The target is RNA 2',3'-cyclic phosphodiesterase from Paenibacillus.

Target sequence: MPDSQRLFVALKVPEPIGYTLQNECKQYKIGIPFTKWTYSEDYHITLQFLGDTESNRIPALCEVLNNVASEVKPFKLEMGTWDTFGVPEAPRVLYRTVAGNTTRLECLQQKIVESTVELQFNKEARKYRPHITVARKYTGKTPFQRDLLISSSVETLSWCVSEFVLFTTHIGSKPMYEVVEAFPIKV

Starting minibinder sequence: EEEEEEEEDDLIDMLLDRFDYELPNGSAAESFLRELIKNSGVSIAEISTSELTKALEEFIKELLKSQ

Every structure and every effect on binding described here comes from computation, not experiment.

Predicted binding after F19E/Y21D/A45E is weaker. In the binder's first helix, Phe19 rests against target Arg126, and Tyr21 against target Phe85 and Arg129. Their acidic replacements hardly reach these partners, while loop position 45 stays marginal. This suggests that ring packing serves this patch better than added negative charge, despite the arginines. The starting design remains the incumbent.

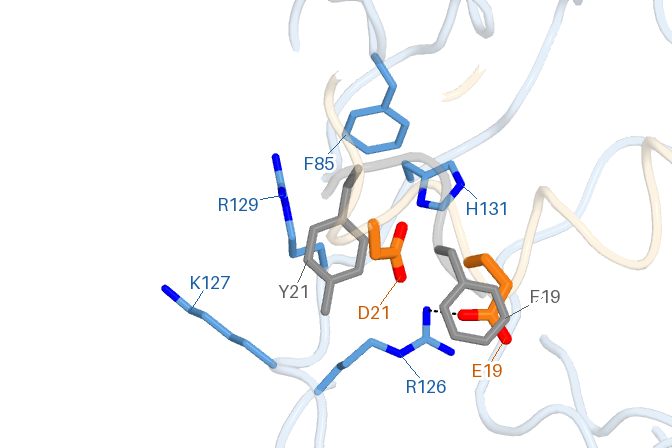
Y21D and F19E near target Phe85, Arg126 and Arg129, with old side chains gray, new ones orange and target residues blue. Throughout, dashed lines are the polar contacts of just the one model drawn; the description keeps to bonds found in a majority of the models.

For D17E/Y21W/E57W, the model expects binding to hold about steady. Binder Glu17 keeps the salt bridge to target Arg136 and reaches target Phe49, Trp21 keeps the tyrosine's partners, and Trp57 in the third helix makes no lasting contact. Preserving charge at 17 and a ring at 21 seems tolerable, but the incumbent stays.

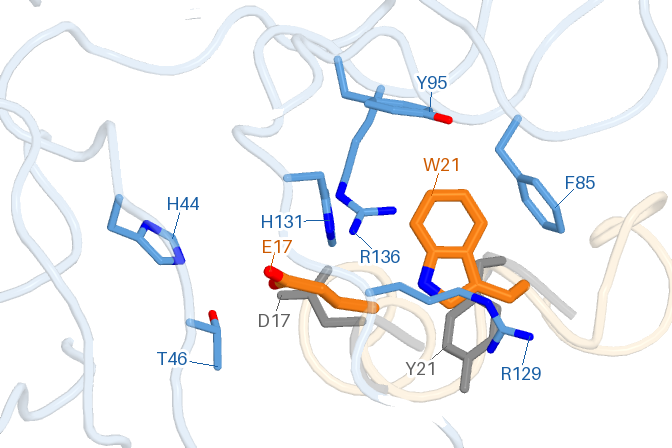
Y21W and D17E with target Phe85, Arg129 and Arg136.

The computed change in binding for D9W/I47Q is a decrease. Binder Trp9 finds target Thr35, and loop residue 47 keeps its backbone hydrogen bond to target Arg6. However, binder Ile44 loses its packing against target Ile171, perhaps because a polar glutamine supports the loop less well.

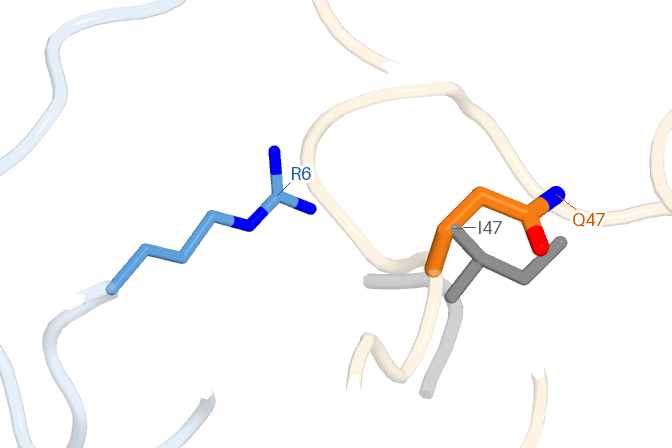
I47Q beside target Arg6.

Set against the incumbent, the D9W/L16Q variant ranks far lower for predicted binding. Binder Asp9 has no stable target contact and Leu16 only grazes target Arg92. The variant cannot be placed reliably on the target, so contacts do not explain the drop.

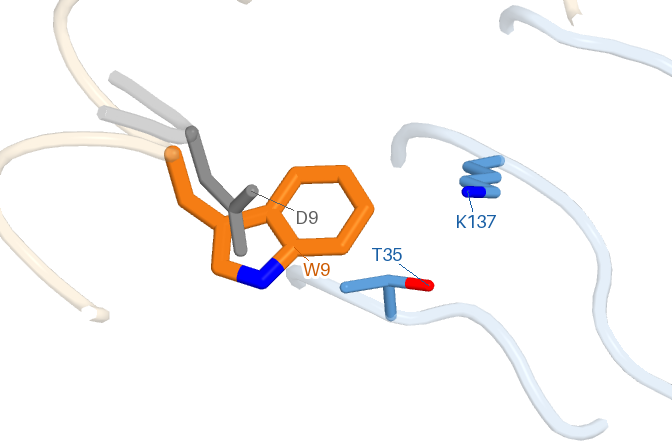
D9W near target Thr35 and Lys137.

The prediction for D13E/I44D is that binding is sharply down. In the incumbent, Asp13 forms salt bridges with target Lys36 and Arg92, and Ile44 lies against target Ile171. The variant yields no trustworthy complex. Putting a charge against a hydrophobic residue is a plausible cause, though lengthening the acid at 13 may also matter.

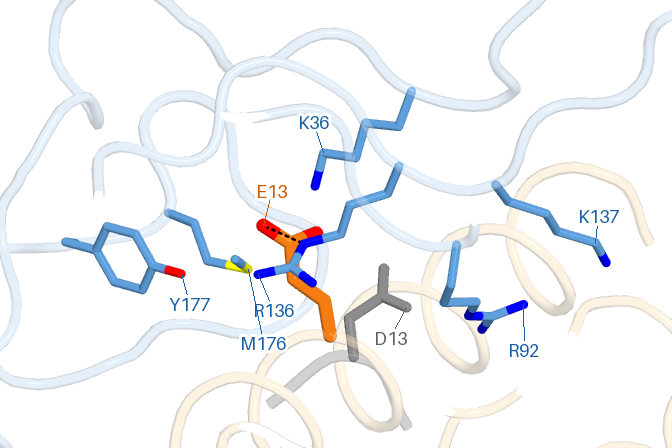
D13E among target Lys36, Arg92 and Arg136.

Introduced into the incumbent, D13Q/T49S produces a large loss in modelled binding. Glutamine removes the charge that binder Asp13 offers its basic partners. Serine removes a methyl group from binder Thr49, which sits against target Arg6 and Asp52. With no dependable bound structure, neither swap can be singled out.

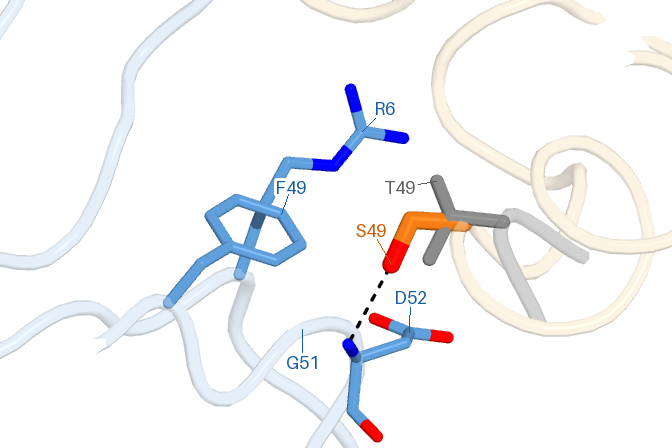
T49S near target Arg6, Phe49 and Asp52.

Binding after F19L/L23H is predicted to be weaker. Binder Leu19 makes a backbone hydrogen bond to target Arg126 but lacks the phenylalanine's packing, and neighboring Asp20 loses its hold on target Phe85, Arg92 and Val93. Loop position 23 only brushes target Gly86 either way. The ring at 19 may help seat this end of the helix.

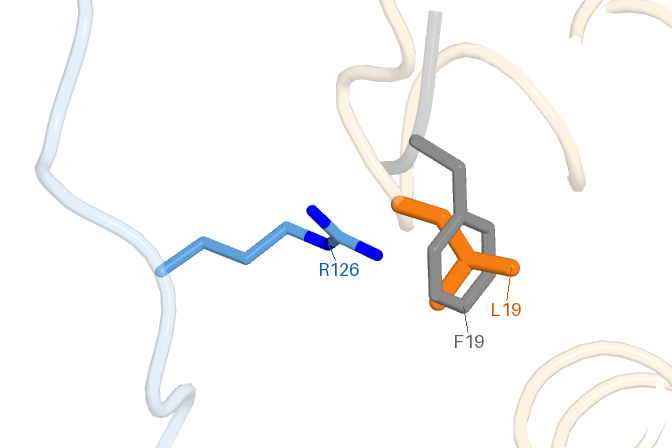
F19L beside target Arg126.

For T49V/S50N, the model expects binding to rise. At the start of the binder's third helix, Val49 gives up the threonine's side-chain contacts with target Asp52 but keeps its backbone bond there and its packing against target Arg6. Binder Asn50 adds packing against Asp52 and a hydrogen bond to its backbone, which may more than repay the lost hydroxyl. This variant becomes the incumbent.

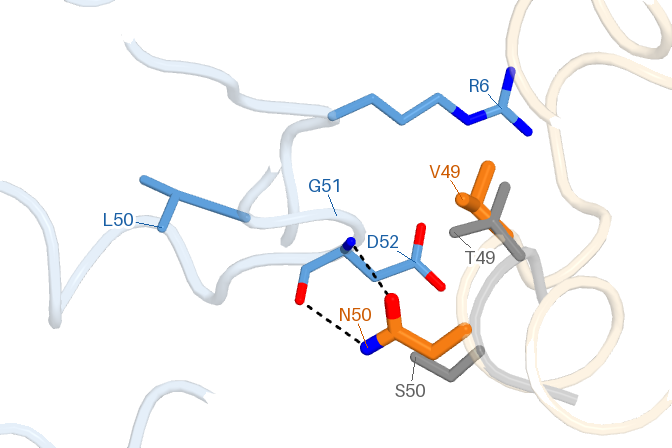
T49V and S50N with target Arg6 and Asp52.

With D17N/E57L, the computed change in binding is a decrease. Both swaps remove a salt bridge: binder Asp17 pairs with target Arg136 and, in this incumbent, Glu57 pairs with target Arg126. Asn17 hydrogen-bonds to target His131 and Arg136, but neutral bonds may be a poor substitute for charge pairing.

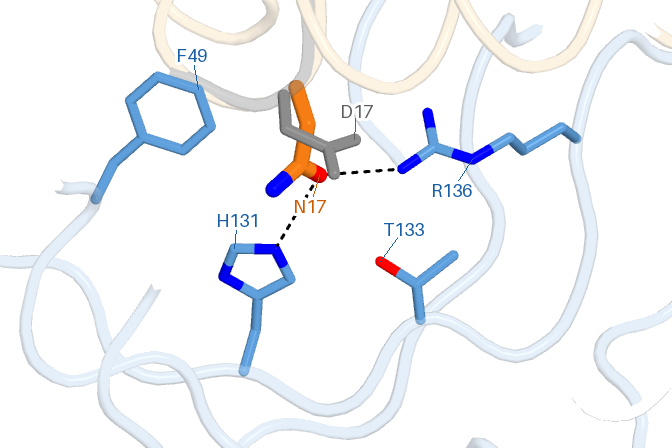
D17N near target Phe49, His131 and Arg136.

Compared with the incumbent, D20E/S66Q ranks about equally for predicted binding. Binder Glu20 still meets target Phe85, Val93 and Arg92, though it lacks the aspartate's salt bridge to target Arg136. Position 66, near the binder's end, has no lasting contact either way. That extra bridge appears dispensable, and neither swap is kept.

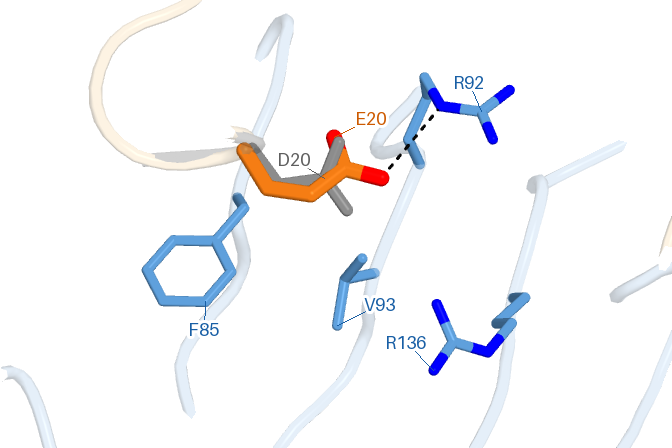
D20E among target Phe85, Arg92, Val93 and Arg136.

The call for R18Q/E22L is that predicted binding is up. Binder Arg18 pairs with target Glu124 but sits close to the like charge of target Arg126. Gln18 keeps the packing against target Phe49 and makes a backbone hydrogen bond to Arg126, while Leu22 gives up the glutamate's salt bridge to that arginine. Relief of repulsion may outweigh the lost bridges. Both swaps carry forward.

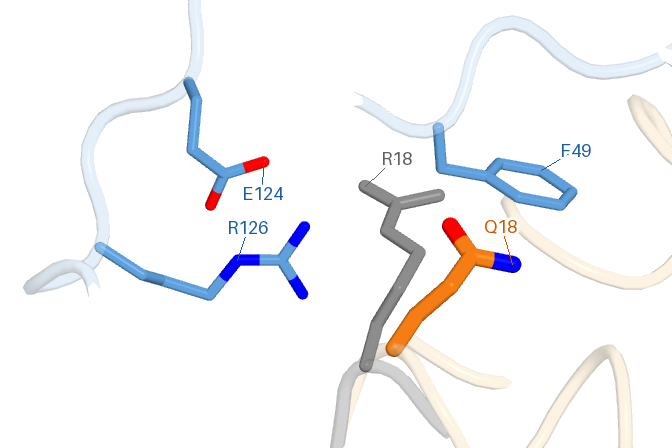
R18Q with target Phe49, Glu124 and Arg126.

Added to the new incumbent, D10L/D17A/A45R produces a large loss in expected binding. Binder Leu10 still lies against target Ile171 and Met176 but cannot pair with target Lys36, and Ala17 forfeits the bridge to target Arg136. Position 45 loses a backbone bond to target Arg6. Removing acids and adding a base probably clashes with this positively charged surface.

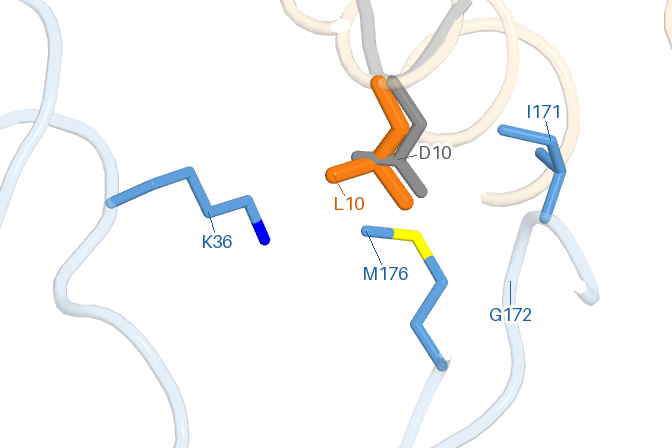
D10L among target Lys36, Ile171 and Met176.

Modelled binding after G41D/I47M/V49T is weaker. Binder Asp41 makes no stable contact, Met47 keeps the backbone bond to target Arg6, and the restored Thr49 hydrogen-bonds to target Arg6 and Asp52. Meanwhile, binder Gln18 and Ala45 lose backbone bonds to the target. A shift in the loop could be responsible, so this variant does not establish that valine beats threonine.

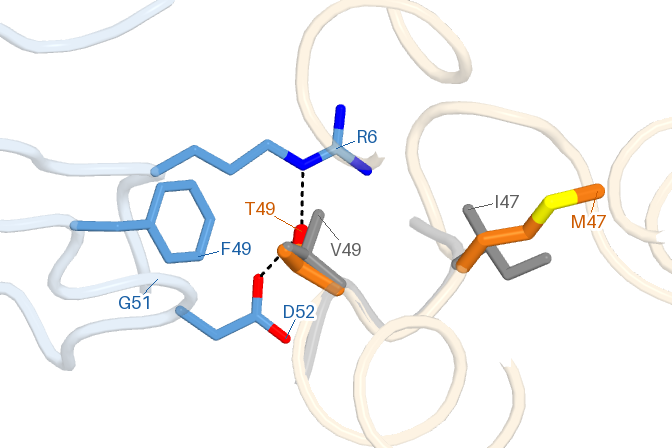
V49T and I47M near target Arg6, Phe49 and Asp52.

For Q18F/S48N/V49Y, the model expects binding to fall steeply. Binder Phe18 and Tyr49 both find contacts, but Asn48 loses the serine's hydrogen bond to target Asp52. Binder Pro24, Ala45 and Asn50 also lose backbone bonds to target Val87, Arg6 and Asp52, respectively. The bulkier side chains may push the binder out of register.

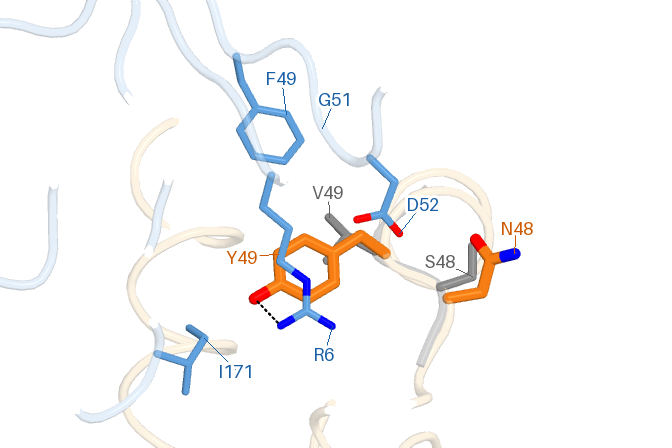
V49Y and S48N near target Arg6, Phe49 and Asp52.

For D20I/Y21H/A45Q, the computed change in binding is an increase. In the incumbent, Asp20 only packs against target Phe85, with no salt bridge; Ile20 covers both Phe85 and target Arg92, which may suit a nonpolar side chain. Binder His21 leaves Phe85 but keeps a ring against target Arg126 and Arg129. Gln45 trades a backbone bond to target Arg6 for a hydrogen bond to the backbone of target Ile171. Any of these could contribute, and all three swaps are kept.

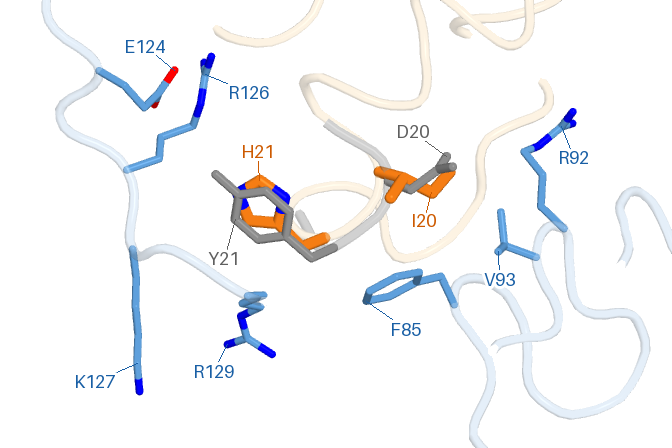
Y21H and D20I among target Phe85, Arg92, Arg126 and Arg129.

The best design carries R18Q/D20I/Y21H/E22L/A45Q/T49V/S50N. It is predicted to bind far better than the start, with a confidently modelled interface.

Final sequence: EEEEEEEEDDLIDMLLDQFIHLLPNGSAAESFLRELIKNSGVSIQEISVNELTKALEEFIKELLKSQ

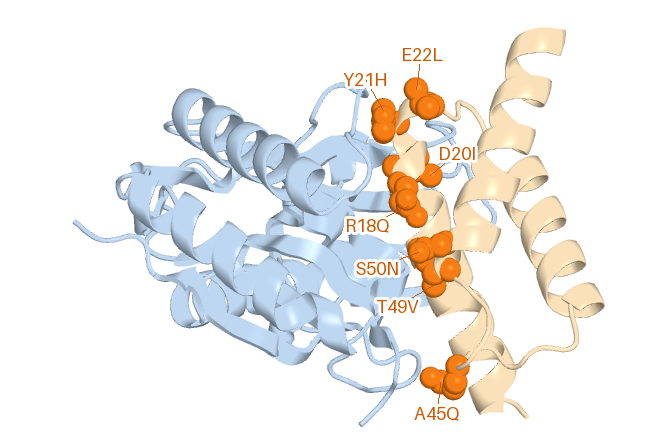
The final complex, with the target pale blue, the binder pale orange and side chains that differ from the start as orange spheres.

The predictions favor a first helix that presents acids to the target's basic residues, especially binder Asp10 to Lys36 and an acid at 17 to Arg136, with Asp13 retained. Farther along that helix, they favor neutral side chains: glutamine at 18, rings at 19 and 21 against target Arg126 and Arg129, and isoleucine at 20 against target Phe85 and Arg92.

In the binder's loop and third helix, they favor isoleucines at 44 and 47 and glutamine at 45, around target Ile171 and Arg6. Compact Ser48 and Val49, followed by hydrogen-bonding Asn50, fit around target Asp52.

The predictions disfavor variants that neutralize the acids at binder positions 10, 13 or 17, remove the rings at 19 or 21, put tryptophan at 9, make the loop isoleucines polar, or add bulk at 48 and 49. Because every variant combines swaps, each preference for a single position remains an inference.